Charged side chains crowd this site on an RNA-binding protein from Candidatus Magasanikbacteria. Its helices display glutamates, lysines and an arginine alongside a modest amount of nonpolar surface. A binder has to cover that surface without stripping water from charges that it cannot pair.

The target sequence, which may be one domain of the protein: MPLSFLGDTLKNRIAAQTPLKKQLQASRIVECAKELLLEMFGKEQERNIAALFLKNRTLTISCANSAVAQEVRLRQQEIVNGVNAKIGKNEVDRIRYLL

The starting binder, a 126-residue nanobody: QVQLVESGGGLVQAGGSLRLSCAASGNIHRIIAAGWYRQTPGSQRELVATIALESSGGAGNTNYVDSVKGRFTISGDNAKNTVYLQMSSLKPEDTAVYYCNLFVRPSPTGRVKSYWGQGTQVTVSS

A model of the two together, with the target as the first chain:
Amino acid sequence: MPLSFLGDTLKNRIAAQTPLKKQLQASRIVECAKELLLEMFGKEQERNIAALFLKNRTLTISCANSAVAQEVRLRQQEIVNGVNAKIGKNEVDRIRYLL
Amino acid sequence: QVQLVESGGGLVQAGGSLRLSCAASGNIHRIIAAGWYRQTPGSQRELVATIALESSGGAGNTNYVDSVKGRFTISGDNAKNTVYLQMSSLKPEDTAVYYCNLFVRPSPTGRVKSYWGQGTQVTVSS
């Protein structure tokens, strides 16, 4: 069995697994962020703050109004650190908020 | 109010071991997560290890940067409100100020906040 054939087979298996693995990781990260936001901002803010998705190491958070968005901005580093700690990986660099 | 006391740093020869501790006092119901970070002069503080303590705990809830995997172990004990970093096989490049960051629930219904320690120096001589 030629060495190039074995290398190609492994490469193809890795490529097929990568998109699914990234989807699962991003979903887990968003779940951890939802839990953290509930813990940090309280149950009464549940309708006003929602983690939406992770893209390009940026966690997008929906904010119901400018007051909520300002609070998220002021605690941005705390949110980043808490999500990374809860998932056990350094996957989030920054927060983006949407009104 | 929560106060953190870091300890266990110092001077050690390459290949040696140290155990860092980060003990929290004050209004603490539970530590839900924690991280150890390190910083050298002129650089940003970098993540070293993390632990999630709110779930059952154990090895599956920890993570490490590649440069310390197999050498460092993070652990936590909510009964003592303390998080640890066991450092083994220390290298000169591990020389830094080490900081703990704890996420604390202050009461059963209280909102989580995070706290930083003051830092403890680790110096690894060749």
């Amino acid at each position: 069995m030629p060495l190039s054939f074995l290398g190609d087979t492994l490469k193809n298996r890795i490529a097929a697994q990568t998109p699914l693995k990234k989807q699962l990781q991003a979903s887990r990260i968003v779940e951890c962020a939802k839990e953290l936001l509930l813990e940090m901002f309280g149950k009464e803010q549940e309708r006003n703050i929602a983690a939406l998705f992770l893209k390009n190491r940026t966690l997008t958070i929906s904010c119901a109004n400018s007051a909520v968005a300002q609070e998220v901005r002021l605690r941005q580093q705390e949110i980043v650190n808490g999500v990374n700690a809860k998932i056990g990986k350094n996957e989030v660099d920054r927060i983006r908020y949407l009104l | 109010q929560v106060q953190l006391v870091e300890s266990g740093g110092g001077l050690v020869q390459a290949g040696g071991s140290l155990r860092l501790s980060c003990a929290a006092s004050g209004n603490i119901h539970r530590i839900i997560a924690a991280g150890w970070y390190r910083q050298t002069p002129g650089s940003q503080r970098e993540l070293v290890a993390t632990i999630a303590l709110e779930s059952s705990g154990g090895a599956g809830n920890t993570n490490y940067v590649d440069s310390v995997k197999g050498r460092f172990t993070i652990s936590g004990d909510n009964a003592k409100n303390t998080v640890y970093l066991q450092m083994s096989s220390l290298k000169p490049e591990d020389t830094a100020v080490y900081y703990c960051n704890l996420f604390v629930r202050p009461s059963p219904t209280g909102r989580v906040k995070s706290y930083w320690g003051q830092g403890t120096q680790v110096t690894v001589s060749s």

Every structure and binding outcome here is a computed prediction, and none comes from a laboratory measurement. Residues are numbered sequentially along each chain, without an antibody numbering scheme.

At the start, the binder's CDR3 loop meets the acidic residues: Arg105 forms a salt bridge with target Glu39, Arg111 pairs with target Glu44, and Phe103 rests against target Glu78, Asn81 and Gly82. CDR2 and nearby framework residues cover the target from Ala85 to Asn90. A script chooses the substitutions, and each mutant is built on and compared with the reference, meaning the best design so far. Substitutions carry forward only when their mutant becomes the reference.

## Mutant 1: positions 105 and 114

Changing binder Arg105 to Asn and Ser114 to His gives a design that ranks far worse. In the reference, Arg105 pairs with target Glu39, while Ser114 lies against target Glu78 and hydrogen-bonds to it through the backbone. The mutant has no reliable bound arrangement, so lost charge and added bulk both remain possible causes.

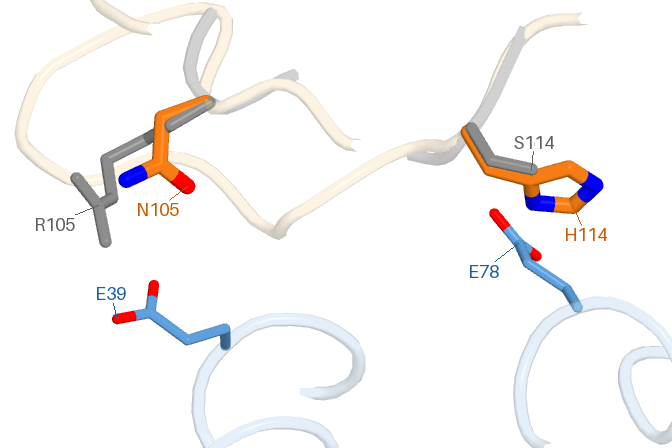
Arg105 to Asn and Ser114 to His are overlaid on the reference pose, with old side chains in gray, new ones in orange, and target Glu39 and Glu78 in blue. Each close-up shows one of several predicted models, with close polar atoms joined by dashes; some don't hold up in repeat predictions, and the text doesn't count them.

## Mutant 2: position 34

With Ala34 to Phe in CDR1, the binder comes out far behind in the prediction. The alanine only grazes target Ala85, and the mutant cannot be placed with confidence. A rigid ring may disturb the nanobody's own packing, but the contacts do not settle this.

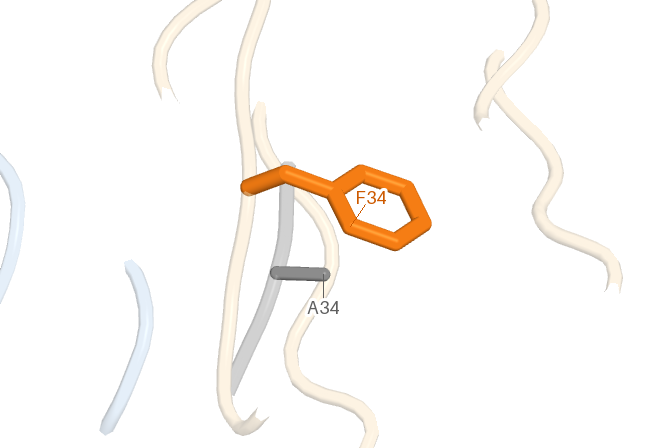
Ala34 to Phe is shown with no target residue close enough to draw.

## Mutant 3: positions 33, 34 and 114

Ala33 to Leu, Ala34 to Val and Ser114 to Arg together make the nanobody far less likely to bind, by the model. Both alanines sit at the fringe of the interface near target Ala85, and Ser114 fits against target Glu78. All the replacements are larger, but without a dependable complex none can be singled out.

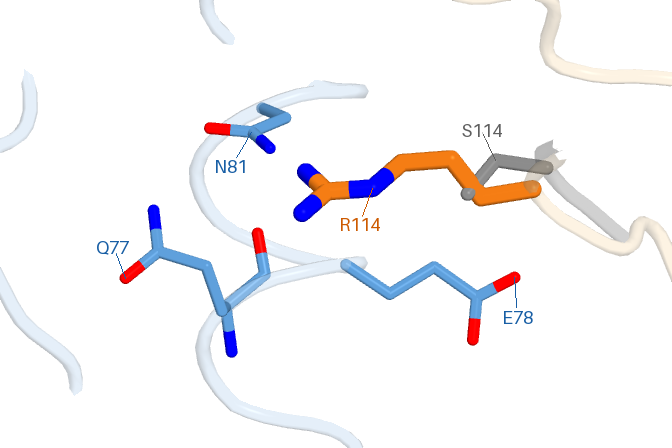
Ser114 to Arg is laid onto the reference pose beside target Gln77, Glu78 and Asn81.

## Mutant 4: positions 52 and 54

In the binder's CDR2, Ala52 to Leu with Glu54 to Tyr ranks much worse. Ala52 originally touches target Lys86, and Glu54 lies near the like charge of target Glu39. Removing that repulsion sounds helpful, yet no convincing pose emerges. The extra bulk may outweigh any electrostatic relief.

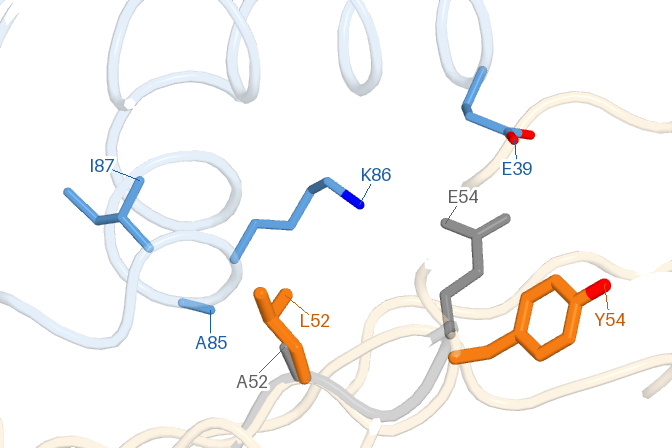
Ala52 to Leu and Glu54 to Tyr appear on the reference pose with target Glu39, Ala85, Lys86 and Ile87.

## Mutant 5: positions 52, 103 and 111

The binder with Ala52 to Asp, Phe103 to Tyr and Arg111 to Glu falls far behind in the prediction. Its placement becomes uncertain. In the reference, Arg111 stretches across target Met40, Phe41 and Gly42 and pairs with target Glu44. Reversing its charge plausibly creates repulsion, though the other substitutions also alter residues that touch the target.

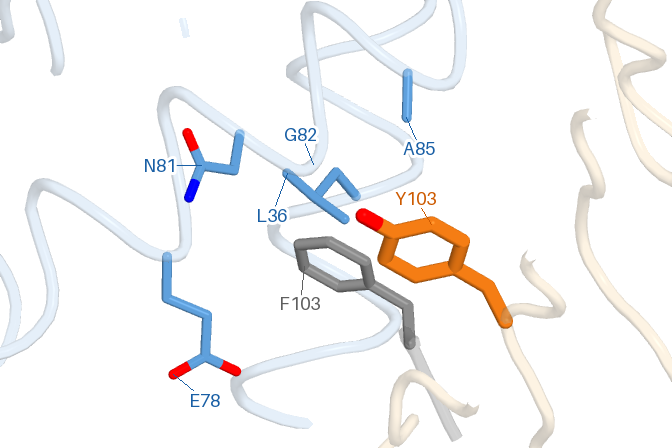
Phe103 to Tyr is shown among target Leu36, Glu78, Asn81, Gly82 and Ala85.

## Mutant 6: positions 105 and 111

The model rates binding as far less likely after Arg105 to Asn and Arg111 to Trp. Neither new binder residue can keep the salt bridges to target Glu39 and Glu44, and the complex is left poorly defined. Lost attraction is one reasonable reading, and an ill-fitting tryptophan ring is another.

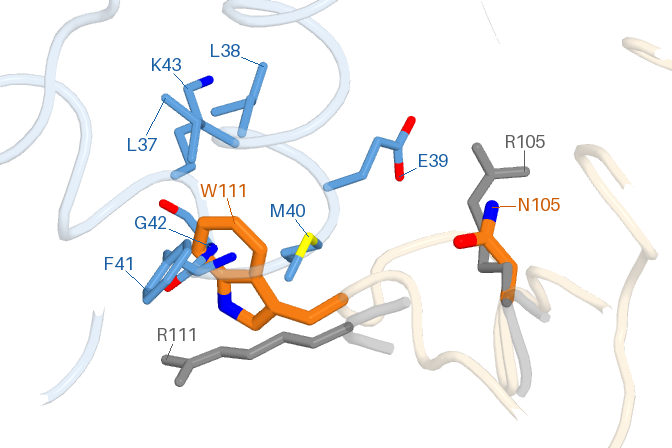
Arg105 to Asn and Arg111 to Trp are superimposed on the reference pose along target Leu37 through Lys43.

## Mutant 7: positions 34 and 103

Pairing Ala34 to Leu with Phe103 to Tyr leaves the binder ranked far worse. Tyrosine adds a hydroxyl to the ring lying over target Gly82, where it may lack room or a hydrogen-bond partner. Leucine enlarges a residue that only brushes target Ala85. No trustworthy pose is available to separate the effects.

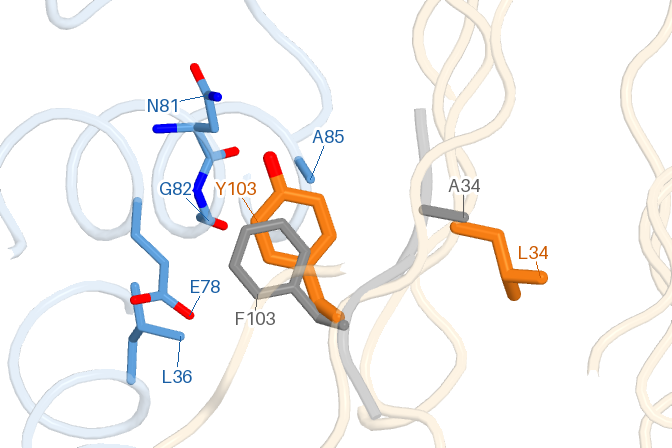
Ala34 to Leu and Phe103 to Tyr are set on the reference pose with target Leu36, Glu78, Asn81, Gly82 and Ala85.

## Mutant 8: positions 51 and 112

Ile51 to Thr and Val112 to Thr put the binder far behind in the prediction. Ile51 hardly reaches target Ala85, whereas Val112 presses against target Glu39 and uses its backbone to hydrogen-bond with target Glu39 and Arg75. Threonine keeps the branched shape but adds polarity, which could upset packing at either position. The mutant finds no clear placement.

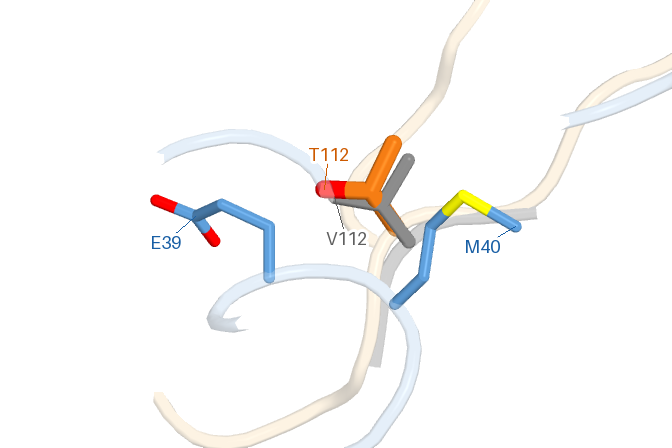
Val112 to Thr is overlaid on the reference pose next to target Glu39 and Met40.

## Mutant 9: position 106

On its own, binder Pro106 to Leu ranks far worse. The proline has no lasting contact with the target, yet the predicted complex becomes unreliable without it. Proline restricts backbone rotation, so it may hold CDR3 in a shape that its neighbors need.

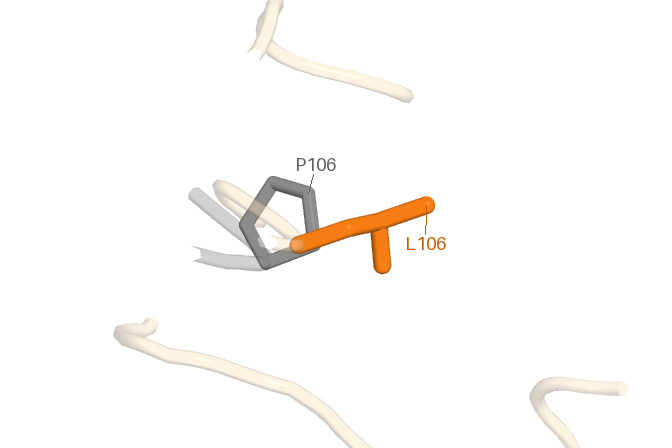
Pro106 to Leu appears without any target residue in drawing range.

## Mutant 10: positions 34, 51 and 110

Combining Ala34 to Glu, Ile51 to Trp and Gly110 to Tyr gives a binder that ranks better and becomes the reference. Glu34 grazes target Ala85 as alanine did, while Trp51 and Tyr110 make no consistent target contact.

The contacts gained lie elsewhere. Binder Ile32 now meets target Glu39, and binder Thr50 meets target Gly88. Binder Leu47 trades target Asn90 for Lys89, which binder Asn63 releases. This suggests an indirect adjustment of the binding face, with no single substitution identifiable as its cause.

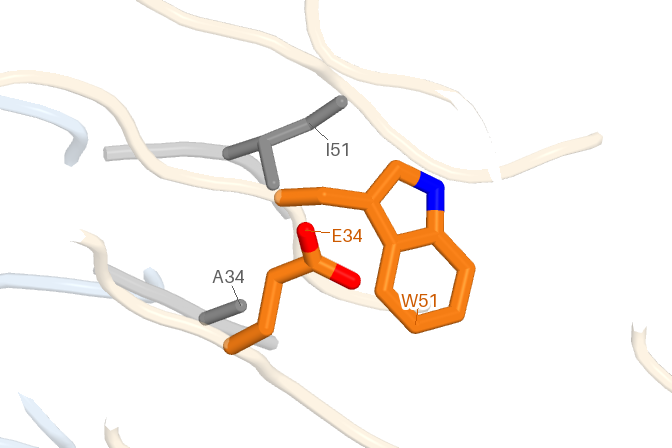
Ala34 to Glu and Ile51 to Trp are shown with no target residue near enough to include.

## Mutant 11: position 103

Swapping Phe103 to Arg makes the nanobody much less likely to bind, by the model. In the current reference, the ring contacts target Leu36, Glu78, Asn81 and Gly82. Arginine could in principle pair with that glutamate, but the mutant has no credible pose. Since glycine lacks a side chain, target Gly82 probably leaves a shallow hollow better suited to a nonpolar ring than to a charge.

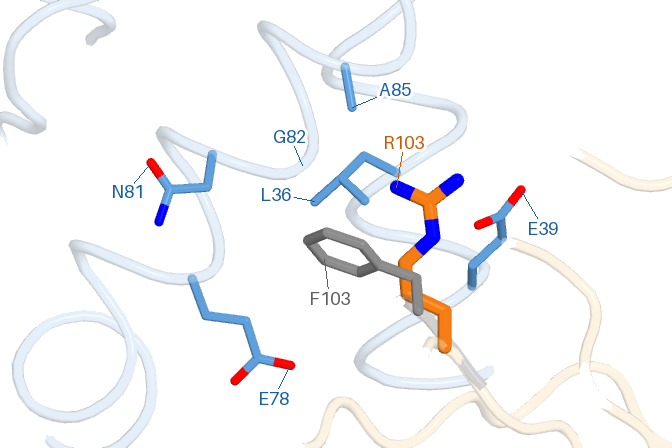
Phe103 to Arg is shown with target Leu36, Glu39, Glu78, Asn81, Gly82 and Ala85.

## Mutant 12: positions 33 and 113

With Ala33 to Leu and Lys113 to Ser, the binder comes out far ahead in the prediction, and both substitutions enter the reference. Where Ala33 had no persistent contact, leucine reaches target Gly82, Ala85 and Lys86, plausibly burying more nonpolar helix surface. Ser113 stays at the margin of target Arg75 and Glu78, and dropping lysine's charge may ease repulsion from that arginine. Either change, or both, could supply the gain.

Some contacts go: binder Leu53 loses its backbone hydrogen bond to target Lys86, binder Ser55 leaves target Glu35, and binder Phe103 leaves target Asn81. Leu33 also appeared in mutant 3, a reminder that a combination says little about each of its parts.

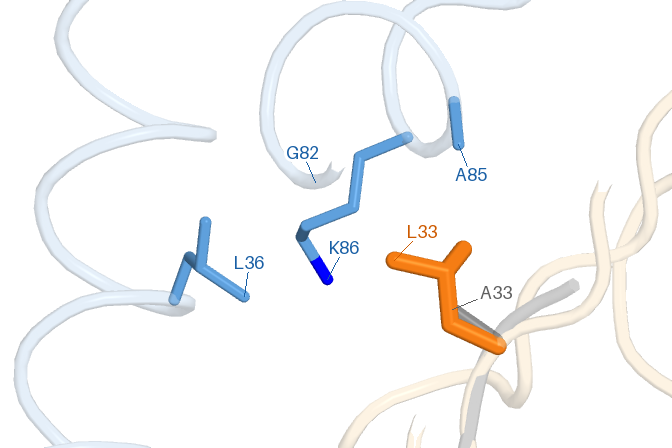
Ala33 to Leu is shown beside target Leu36, Gly82, Ala85 and Lys86.

## Mutant 13: positions 105, 110 and 111

Arg105 to Asp, Tyr110 to Asn and Arg111 to His leave the binder's rank essentially unchanged, so the reference stays. The salt bridges to target Glu39 and Glu44 disappear, and position 110 remains out of contact. However, His111 lies along target Met40, Phe41 and Gly42 and hydrogen-bonds to target Glu44, while binder Ser56 gains a hydrogen bond to target Glu35. These contacts may compensate, and in this background the arginines appear replaceable.

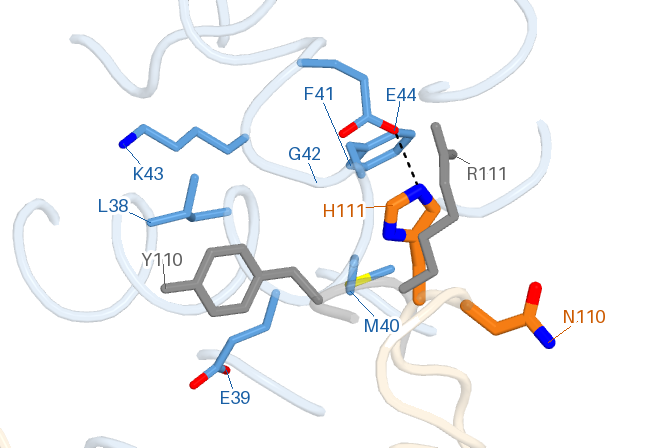
Arg111 to His and Tyr110 to Asn are shown with target Leu38 through Glu44.

## Mutant 14: positions 101 and 113

A binder carrying Asn101 to Ala and Ser113 to Arg ranks far worse. Position 101 loses a faint contact with target Asn81, and Arg113 now presses against target Arg75, bringing positive charges together. The pose shifts, and binder Phe103 parts from target Leu36. Repulsion would fit the earlier result for Lys113 to Ser, although Ala101 may contribute.

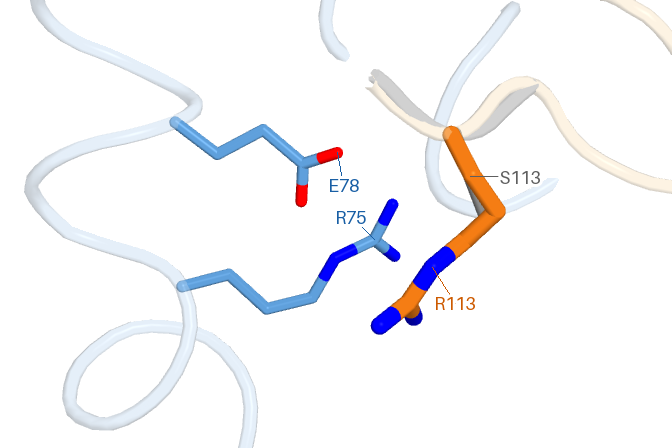
Ser113 to Arg appears next to target Arg75 and Glu78.

## Mutant 15: position 110

Binder Tyr110 to Asn comes out about level in the prediction and is not kept. Neither side chain holds a contact with the target, which suggests that the aromatic ring adds little here.

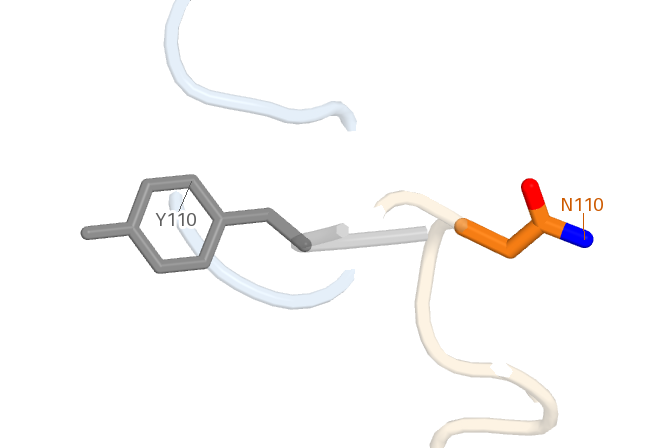
Tyr110 to Asn is shown with the reference binder laid onto the new pose and no target residue close enough to draw.

## Mutant 16: positions 32, 103 and 114

After Ile32 to Asn, Phe103 to Val and Ser114 to Asn, the model finds the nanobody far less likely to bind. Each replaces a contact residue: Ile32 lies on target Glu39, Phe103 spans target Leu36, Glu78 and Gly82, and Ser114 hydrogen-bonds to target Glu78. Reduced nonpolar coverage is a plausible cost, but the mutant's pose is too uncertain to confirm it.

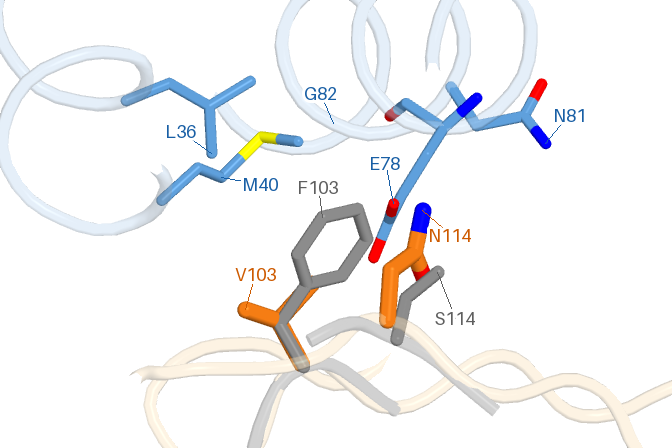
Phe103 to Val and Ser114 to Asn are overlaid on the reference pose with target Leu36, Met40, Glu78, Asn81 and Gly82.

## Mutant 17: positions 111 and 114

Arg111 to Tyr plus Ser114 to Arg sends the binder far behind in the prediction. Tyrosine cannot form the salt bridge to target Glu44, arginine replaces the compact serine at target Glu78, and no firm pose results. Every mutant that enlarges position 114 fares poorly, hinting at limited room, though each carries other changes too.

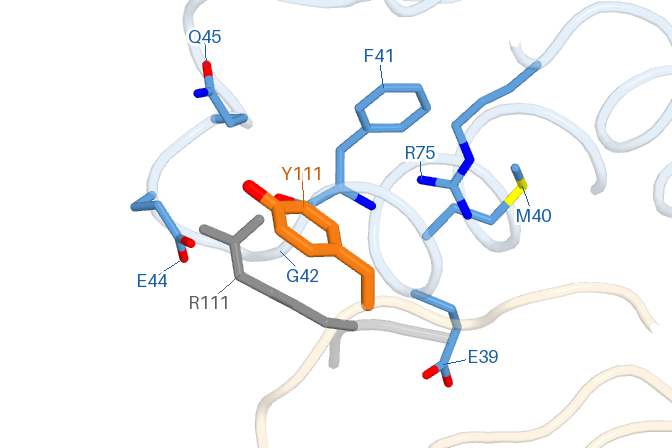
Arg111 to Tyr is placed on the reference pose near target Glu39, Met40, Phe41, Gly42, Glu44, Gln45 and Arg75.

## Mutant 18: position 110

Changing binder Tyr110 to Gly ranks better, and this return to the starting residue becomes the reference. Glycine only skims target Glu39, where tyrosine had no stable contact, so direct packing explains little. Because asparagine made no difference, the benefit may come from backbone angles that glycine adopts especially easily. Tyr110 was probably a passenger in mutant 10.

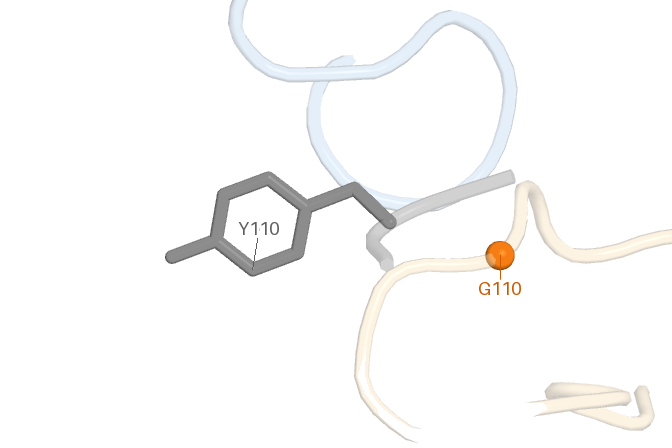
Tyr110 to Gly is shown with the earlier binder laid onto the new pose and no target residue within drawing distance.

## Mutant 19: positions 33, 110 and 112

Leu33 to Gln, Gly110 to His and Val112 to Arg yield a binder that ranks much worse. Glutamine makes the side chain facing target Gly82, Ala85 and Lys86 polar, histidine removes glycine's flexibility, and arginine adds positive charge where the binder backbone meets target Arg75. Any of these could explain why the model cannot settle on a complex.

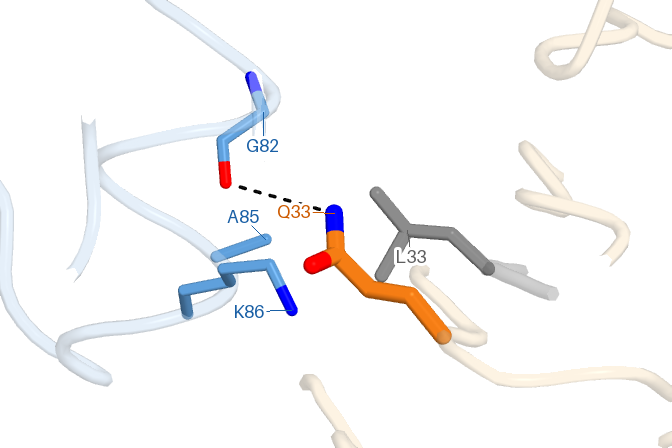
Leu33 to Gln is shown with target Gly82, Ala85 and Lys86.

## What this target wants from a binder

The best design overall is mutant 18, which ranks far better than the start and has a confidently predicted interface. It carries Ala33 to Leu, Ala34 to Glu, Ile51 to Trp and Lys113 to Ser.

Its sequence: QVQLVESGGGLVQAGGSLRLSCAASGNIHRIILEGWYRQTPGSQRELVATWALESSGGAGNTNYVDSVKGRFTISGDNAKNTVYLQMSSLKPEDTAVYYCNLFVRPSPTGRVSSYWGQGTQVTVSS

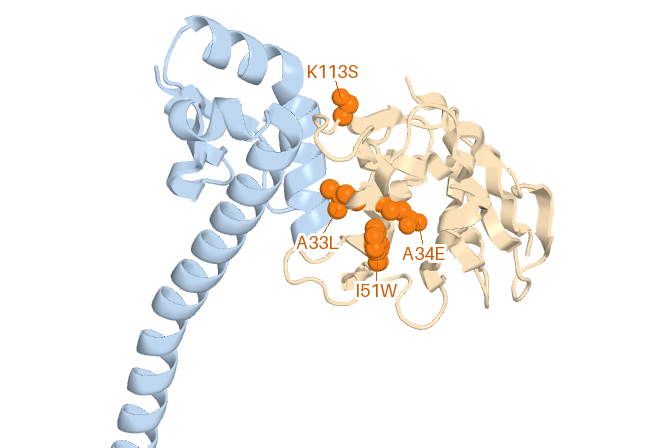
The whole final complex shows the target in pale blue and the binder in pale orange, with side chains that differ from the start as orange spheres.

The predictions favor nonpolar side chains over the helix surface around target Gly82. Binder Leu33 covers the side toward target Ala85 and Lys86, and binder Phe103 covers the side toward target Leu36 and Glu78. Binder Ile32 adds packing against target Glu39, while binder Leu47, Thr50 and Asn63 line the target's Gly88 and Lys89 loop.

Along CDR3, the favored design keeps Val112, whose backbone hydrogen-bonds to target Glu39 and Arg75, and a small, polar Ser114 against target Glu78. Binder Arg105 and Arg111 pair with target Glu39 and with target Glu44 and Glu71, respectively, although a mutant with other polar contacts ranks about level with its reference. Loop shape also seems to matter, since binder Pro106 and Gly110 are preferred despite scarcely meeting the target.

The clearest things to avoid in the binder, by the model, are arginine at 103, phenylalanine at 34 and leucine at 106. Combined substitutions argue more tentatively against a positive charge at 113, beside target Arg75, and against larger residues at 114. Even on this heavily charged site, the predictions favor close nonpolar packing and well-placed hydrogen bonds, with charges where they have a partner and room to fit.